# Reading an antibody interface on a Terasakiella MliC family protein

The difficulty with this site is that it asks for several kinds of chemistry at once. Basic and acidic side chains sit close together on neighboring strands, with small nonpolar patches between them and stretches of exposed backbone at the edges. A binder has to pair charges of both signs, cover the greasy spots, and still offer polar groups to the backbone.

The target is an MliC family protein from Terasakiella sp., a family best known for inhibiting lysozyme. The binder is an antibody Fv, a heavy-chain and a light-chain variable domain. All structures and outcomes here are computed, not measured: a model predicted each complex and judged how binding should change. Antibody residues are numbered straight along each chain, not by an antibody scheme.

Target sequence: MFKLHKHLFIVSLTLLSGACAMAQSNLTSYKCDDLAEISVQWQDDKALLQVGKTQKISLVHVRAASGARYANNQHEIWEHHGELRWTDKNGTVHLCKPTLP

Starting antibody: VH: EVQLQQSGAELVRPGASVKLSCTASGFEDTFEFLHWVKQRPEQGLEWIGRIYLKRGIKRYAPKFQDKATITADTSSNTAYLQLSSLTSEDTAVYYCTREDDDDGNGVAYWGQGTTLTVSS VL: DIQMTQTTSSLSASLGDRVTISCRASQDIRKEVNWYQQKPDGTVKLLIYYNSKLYSGVPSRFSGSGSGTDYSLTISNLEQEDIATYFCQQYYYGRITFGGGTKVEIK

This is the structural model for those sequences.
Amino acid sequence: MFKLHKHLFIVSLTLLSGACAMAQSNLTSYKCDDLAEISVQWQDDKALLQVGKTQKISLVHVRAASGARYANNQHEIWEHHGELRWTDKNGTVHLCKPTLP
Amino acid sequence: EVQLQQSGAELVRPGASVKLSCTASGFEDTFEFLHWVKQRPEQGLEWIGRIYLKRGIKRYAPKFQDKATITADTSSNTAYLQLSSLTSEDTAVYYCTREDDDDGNGVAYWGQGTTLTVSS
Amino acid sequence: DIQMTQTTSSLSASLGDRVTISCRASQDIRKEVNWYQQKPDGTVKLLIYYNSKLYSGVPSRFSGSGSGTDYSLTISNLEQEDIATYFCQQYYYGRITFGGGTKVEIK
């Protein structure tokens, strides 16, 4: 069996999977500096924040000088240069970086 | 001409409530964050909280969570600060300020301040 | 919350002096510091934003610098109109805290 053909097919499938994953990028997963895991589903005027496996939290778009900022009365996220600042309901600021599948 | 106009001085008794106002004019939109800041005599500046005027989204500093209520009337571009259960500790000048996101300037616009005196 | 500390509460200097006002944050604030001037009549003005950027209409004798937790405001040539109290402020999205202020007086 020629293992080189298997590696070539695997590389091709990996590239297609990578392209499909990027095309589905309305959802971003993050790991925060306190090891919290969160995800954000991006919509036009909303963002859906999920902390771990809890219920999704709806945030609305608010104005920012740069990047994308979303808030409600308890939570705020600001995405800027591929990093996320999450201010939780207690006012703690979490610095979060995207994770790859 | 951009302007934040605050309501006049207040003299109130302990235990009462008061509602201060701040009206924005000369701005192209009403959707910016407006903040409230307290300054006691001979003391520094304390952030109370903020409101995003159009959507009514608000946050408070922890020490003001049970003292202050921030509201807005978008039709008049006016934000309000209500202070409850007043004590002598609430005697201060209260400023409204506006966040300016257009060039990243932070809280660039300040009202003239409203003096609140809580006295028996 | 992030605490901002100005250990010098007041200072005296002569006209023309170079004056430096210090501010320390309780954690790294990534240069997200602003500086404000409060005149004796209570008027508050933004001087410097994002550590070192001069706000429109502010004289060039004002400058800001620093990184990490340590920041400063400098007045290169003190003028009579600079008699005021100066505040540092951090804006770490969601919450704001101010330093205690440094009052500048003429000798």

## CDR-H2 and its first neighbors

Trial 1 was a single heavy-chain mutation in CDR-H2, Arg59→Lys. In the starting model, the Arg59 side chain hydrogen-bonded to the backbone of target Gln74 and Asp88. The mutation was computed to be strongly unfavorable, so the start remained the current lead. The variant's pose was too uncertain to read new contacts from. Lysine keeps the positive charge but has fewer hydrogen-bonding groups, which may be why it could not stand in for arginine.

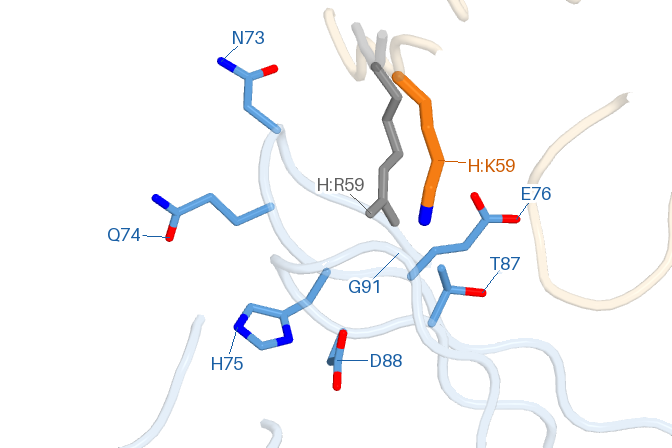
Heavy-chain Arg59→Lys laid onto the earlier pose, near target Gln74 and Asp88, with the old side chain gray, the new one orange and target residues blue. The close-ups each come from a single predicted structure, whose polar contacts are dashed; the text follows the consensus of the predictions, so the two can differ.

Trial 2 paired heavy-chain Asp101→Lys in CDR-H3 with light-chain Tyr92→Asp in CDR-L3. Asp101 had only grazed target Arg63, while Tyr92 rested against target Val93. Together they were expected to hurt badly, and the lead did not change. No reliable contacts could be assigned to either new residue. One plausible factor is that Lys101 brought positive charge toward Arg63, though the pair cannot be separated.

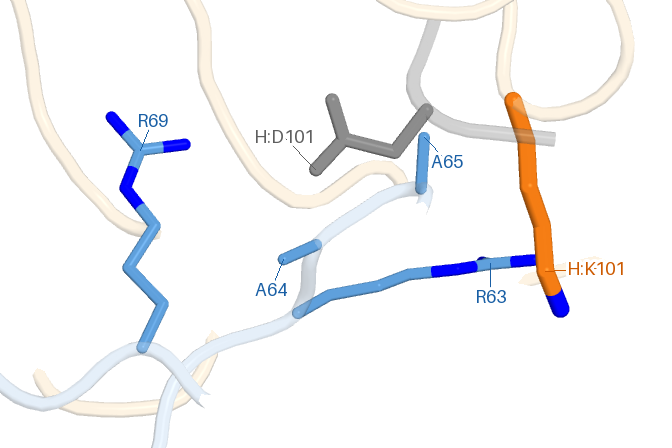
Heavy-chain Asp101→Lys laid onto the earlier pose, near target Arg63, Ala64, Ala65 and Arg69.

Trial 3 combined heavy-chain Phe33→Trp in CDR-H1 with light-chain Tyr92→Gln. Phe33 had covered target Val62 and Arg69, and Tyr92 again started against Val93. The pair came out behind in the prediction, and the start stayed in place. The new contacts were not predicted reliably. Glutamine gives up an aromatic surface beside a valine, which may have contributed, but the share owed to Trp33 is unknown.

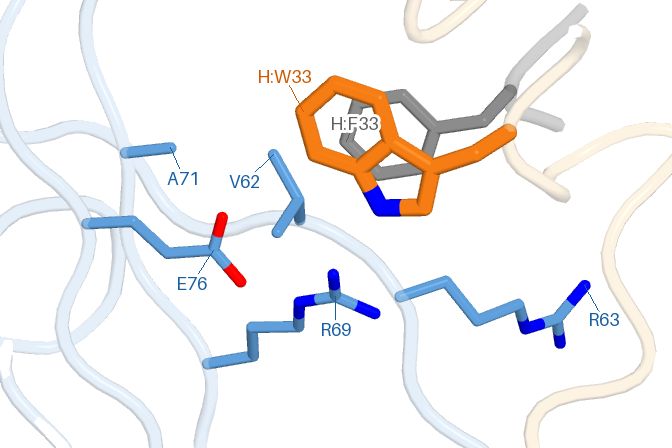
Heavy-chain Phe33→Trp, near target Val62, Arg63, Arg69, Ala71 and Glu76.

Trial 4 tested heavy-chain Arg55→Tyr alone. Arg55 formed a salt bridge with target Asp45, lay against Val60, and used its side chain to hydrogen-bond to the backbone of His61. The mutation was computed to be unfavorable, and the lead was kept. Tyr55's own contacts could not be read with confidence. A neutral tyrosine cannot replace the salt bridge to Asp45, which probably mattered in this starting context.

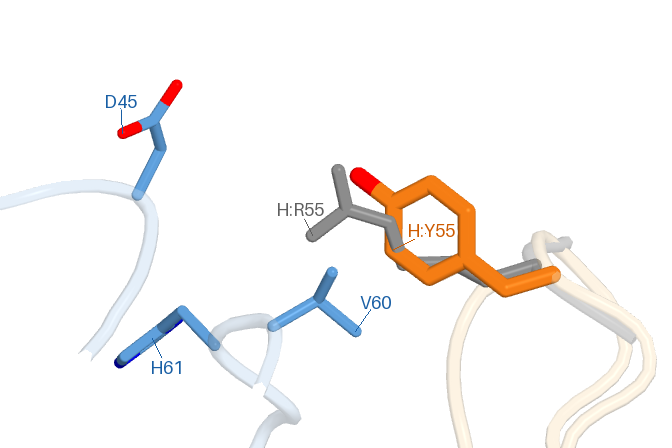
Heavy-chain Arg55→Tyr, near target Asp45, Val60 and His61.

Trial 5 placed the same Arg55→Tyr beside heavy-chain Phe33→Leu and light-chain Arg30→Tyr in CDR-L1. Phe33 and Arg55 had the contacts already described, and light-chain Arg30 formed a salt bridge with target Glu83. The trio was expected to hurt, leaving the start as the current lead. The model gave no dependable contacts for the three replacements. Two arginines that paired with target acids had become neutral, a likely but unproven cause.

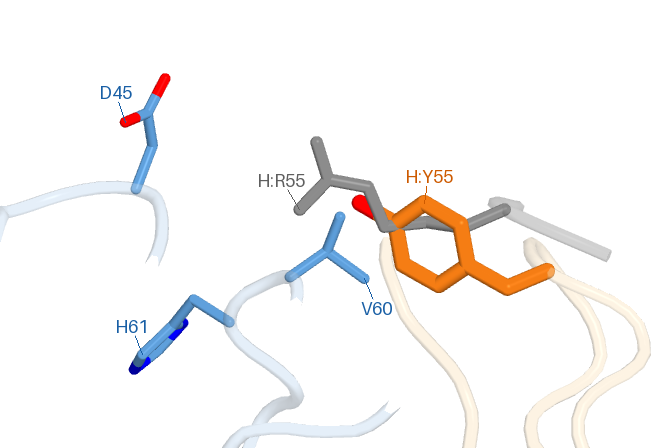
Heavy-chain Arg55→Tyr as modelled in the triple mutant, near target Asp45, Val60 and His61.

## The tip of CDR-H3, beside CDR-H2

Trial 6 changed three residues: heavy-chain Asp101→Tyr and Asn105→Asp in CDR-H3, and light-chain Tyr93→Ser in CDR-L3. Asp101 brushed Arg63, Asn105 had no lasting contact, and Tyr93 only skimmed Val93. The set came out ahead in the prediction and became the current lead. Tyr101 now lay against target Arg63 and Ala64, Asp105 came within light reach of Ala65, and Ser93 made slight contact with Thr87, Gly91 and Val93. The larger aromatic surface of Tyr101 is a reasonable explanation, but the trial does not divide the credit.

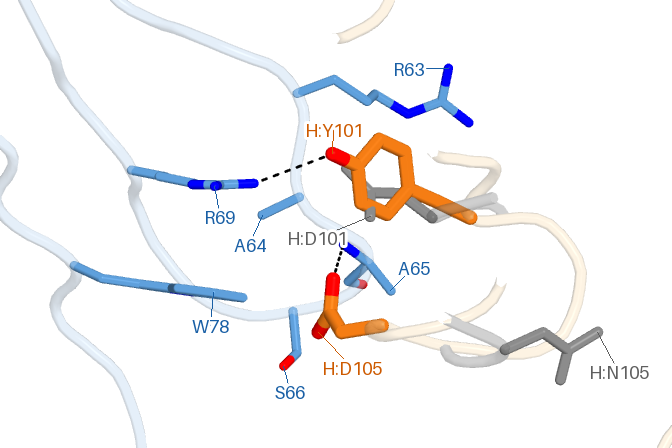
Heavy-chain Asp101→Tyr and Asn105→Asp, near target Arg63, Ala64, Ala65, Ser66, Arg69 and Trp78.

Trial 7 was heavy-chain Tyr52→Phe in CDR-H2. Tyr52 rested on target Val62 and its side chain hydrogen-bonded to the backbone of Arg63. The mutation was computed to be unfavorable and was not carried forward. Phe52 still covered Val62 but lost the hydrogen bond. Since the two side chains differ only by a hydroxyl, that missing bond is the likely reason.

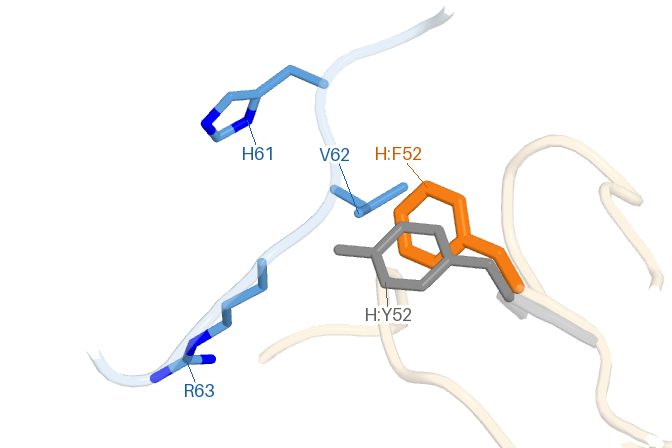
Heavy-chain Tyr52→Phe, near target His61, Val62 and Arg63.

Trial 8 joined heavy-chain Arg55→Tyr to Tyr101→Leu. In the current lead Arg55 touched only Val60, with its earlier salt bridge no longer seen, and Tyr101 covered Arg63 and Ala64. The pair came out behind in the prediction, so the lead stood. Both new residues touched the same target residues as the old ones, while heavy-chain Glu32 lost its packing against Arg63 and light-chain Arg95 lost its packing against Asn90. Leucine has no aromatic ring to set against Arg63, which may have cost something, but the contacts do not settle it.

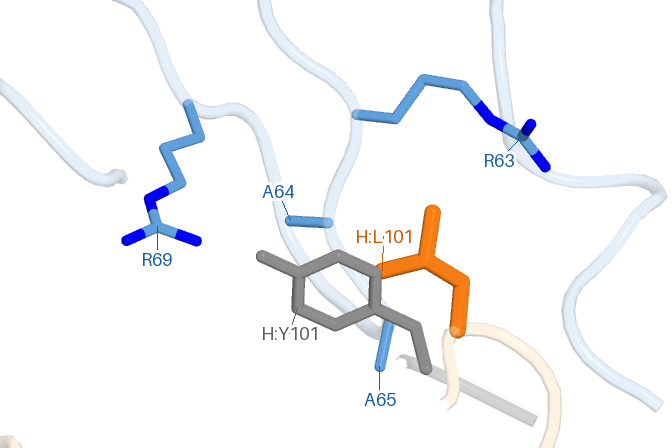
Heavy-chain Tyr101→Leu, near target Arg63, Ala64, Ala65 and Arg69.

## The center of CDR-H2 and the loops around it

Trial 9 combined heavy-chain Arg50→Tyr with light-chain Tyr92→Pro. Arg50 formed a salt bridge with target Glu76, although it also sat near the equally positive Arg69. Tyr92 lay against Arg85, Val93 and Leu95, and its backbone hydrogen-bonded to Arg85. The pair was expected to hurt severely, and the lead was unchanged. No trustworthy new contacts were available. Losing the charge that paired with Glu76 probably counted, though Pro92 may have done as much harm.

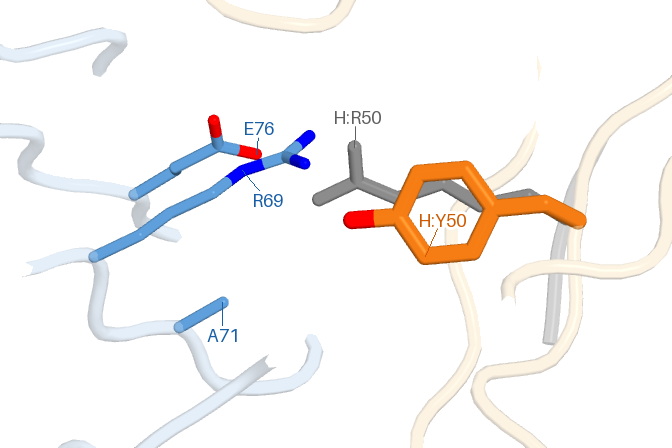
Heavy-chain Arg50→Tyr laid onto the earlier pose, near target Arg69, Ala71 and Glu76.

Trial 10 made two CDR-H2 mutations, heavy-chain Tyr52→Gly and Arg59→Lys. Tyr52 still held Val62 and the Arg63 backbone, and Arg59 the backbone of Gln74 and Asp88. This pair was computed to be strongly unfavorable and was dropped. Its contacts could not be resolved. Glycine has no side chain with which to cover Val62, and Arg59→Lys had already fared badly alone.

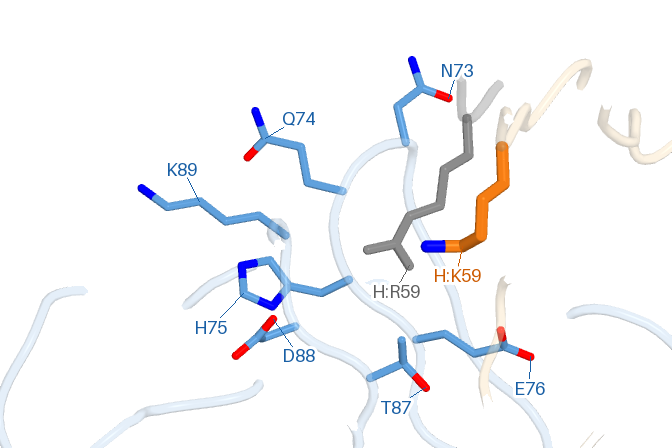
Heavy-chain Arg59→Lys in the double mutant, near target Gln74, Glu76 and Asp88.

Trial 11 set heavy-chain Tyr52→Phe beside Gly104→Tyr in CDR-H3. Tyr52 had the same contacts as before, and Gly104 just reached Ala65. The combination came out behind in the prediction, and the lead was retained. Phe52 kept Val62 without the hydrogen bond, and Tyr104 touched Ala65 no more firmly than glycine had. The lost hydrogen bond again fits the result.

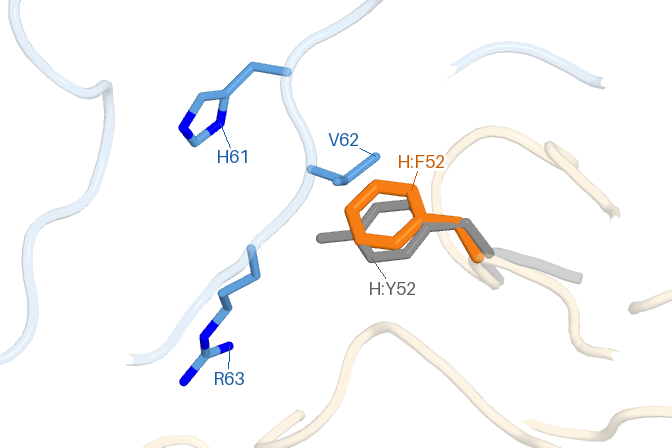
Heavy-chain Tyr52→Phe in the double mutant, near target His61, Val62 and Arg63.

Trial 12 changed heavy-chain Phe31→Leu in CDR-H1, heavy-chain Ile57→Leu in CDR-H2 and light-chain Ser93→Ala. Phe31 had no lasting contact, Ile57 was set against Val60, Ala71 and Asn72, and Ser93 made only slight contacts. The three were expected to hurt badly together, and none was kept. With no reliable pose and such mild changes in chemistry, the cause remains open.

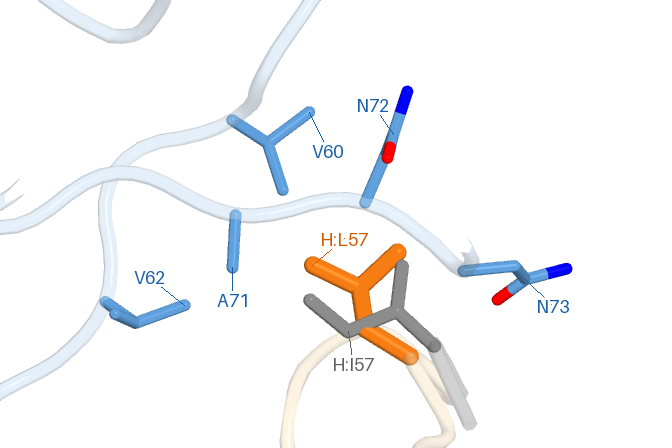
Heavy-chain Ile57→Leu laid onto the earlier pose, near target Val60, Val62, Ala71, Asn72 and Asn73.

## CDR-L3 and the edge of CDR-H1

Trial 13 was light-chain Arg95→Lys. The Arg95 side chain hydrogen-bonded to the backbone of target Lys89 and Asn90 and lay against Asn90 and Gly91. The mutation was computed to be unfavorable, and the lead was kept. Lys95 held no lasting contact. Its positive charge evidently did not preserve what arginine had been doing, and may have been unwelcome near Lys89.

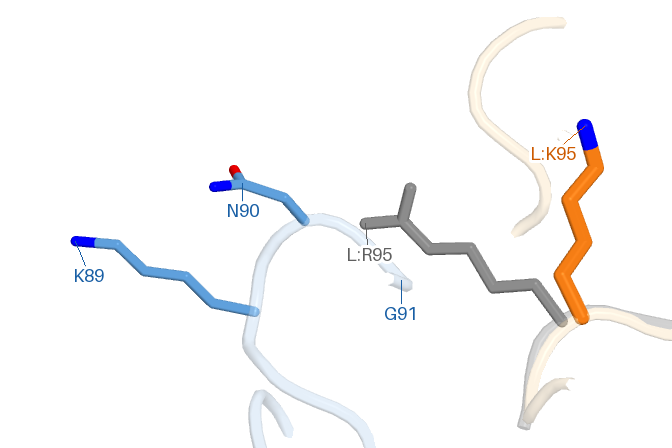
Light-chain Arg95→Lys, near target Lys89, Asn90 and Gly91.

Trial 14 was heavy-chain Phe31→Asp, at a position with no lasting target contact. It came out ahead in the prediction and became the current lead. Asp31 made slight contact with Arg63, while Glu32 lost its packing there. A negative charge near a positive one is the likeliest benefit.

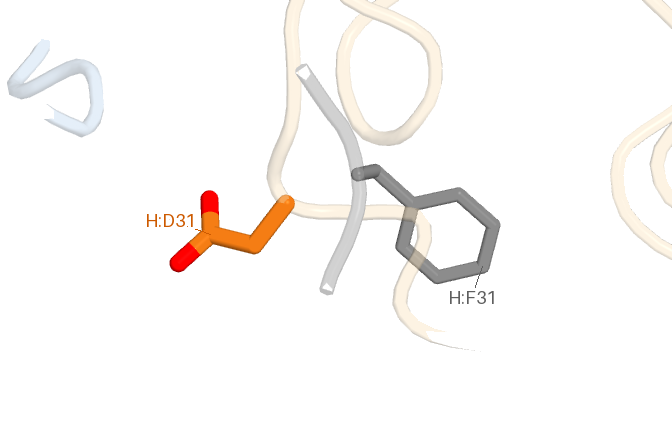
Heavy-chain Phe31→Asp, with no target residue close enough to be drawn.

Trial 15 joined light-chain Tyr92→Phe to Arg95→Leu. Tyr92 lay against Arg85 and Val93, and Arg95 had the contacts seen in trial 13. The pair was computed to be favorable and was carried forward. Phe92 covered Arg85, Val93 and Leu95, Leu95 of the light chain kept only Gly91, and heavy-chain Arg59 gained packing against Gln74. Greater nonpolar coverage by Phe92 may outweigh the lost hydrogen bonds, but the two mutations were not separated.

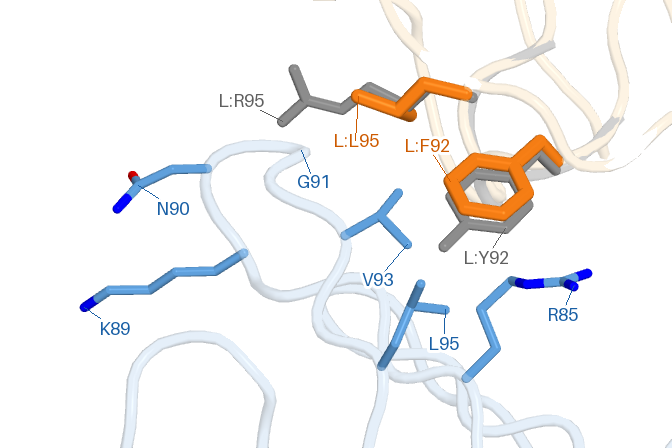
Light-chain Tyr92→Phe and Arg95→Leu, near target Arg85, Lys89, Asn90, Gly91, Val93 and Leu95.

## The nonpolar side of CDR-H2

Trial 16 paired heavy-chain Arg55→Tyr with Ile57→Val. Arg55 touched Val60, and Ile57 lay against Val60 and Ala71. The pair was expected to help and became the current lead. Tyr55 stayed on Val60, Val57 met Val60 and Asn72, and light-chain Tyr91 gained contact with Trp78. With no salt bridge to Asp45 left to lose, Tyr55 may have cost less than in trial 4, but the contacts do not show which mutation brought the gain.

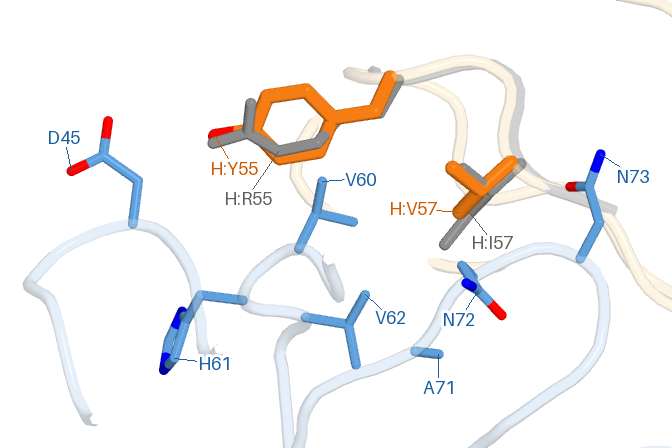
Heavy-chain Arg55→Tyr and Ile57→Val, near target Asp45, Val60, Ala71 and Asn72.

The lead from trial 16 was the best design overall, predicted to be far better than the start, with a confidently modelled interface.

Final antibody: VH: EVQLQQSGAELVRPGASVKLSCTASGFEDTDEFLHWVKQRPEQGLEWIGRIYLKYGVKRYAPKFQDKATITADTSSNTAYLQLSSLTSEDTAVYYCTREDYDDGDGVAYWGQGTTLTVSS VL: DIQMTQTTSSLSASLGDRVTISCRASQDIRKEVNWYQQKPDGTVKLLIYYNSKLYSGVPSRFSGSGSGTDYSLTISNLEQEDIATYFCQQYFSGLITFGGGTKVEIK

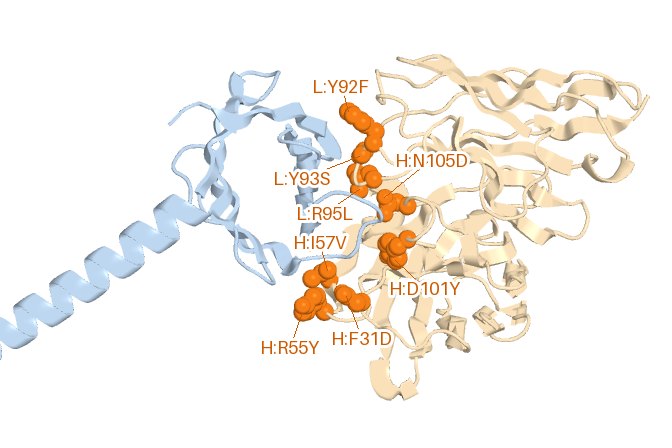
The whole final complex, with the target pale blue, the antibody pale orange, and side chains that differ from the start shown as orange spheres.

## What this target wants from a binder

The predictions favor acids around target Arg63 and Arg69. Heavy-chain Asp29, Glu32 and Glu99 supplied salt bridges there throughout but were never varied, while Asp31 helped when tested alone. Tyrosine at heavy-chain 101 suits Arg63 and Ala64; lysine and leucine did worse there, though always with other mutations. Asp105 arrived in a favorable set and in the final model also hydrogen-bonds to the Ala65 backbone.

CDR-H2 needs precise polar groups. Arg59 should stay arginine, and Tyr52 should keep both its ring and its hydroxyl. Arg50 is best left to pair with Glu76, on less certain evidence. Tyrosine at 55 depends on context: it lost in three trials and succeeded only beside Val57 in a later lead.

On the light chain, position 92 favors an aromatic residue over Asp, Gln or Pro, and position 95 accepted leucine but not lysine, with the leucine result tied to Phe92. Light-chain Arg30 and Glu32 pair with target Glu83 and Arg85 and are sensible to keep. Above all, the predictions advise against assuming that matching charge is enough: lysine failed to replace arginine at both positions where that swap was tried alone.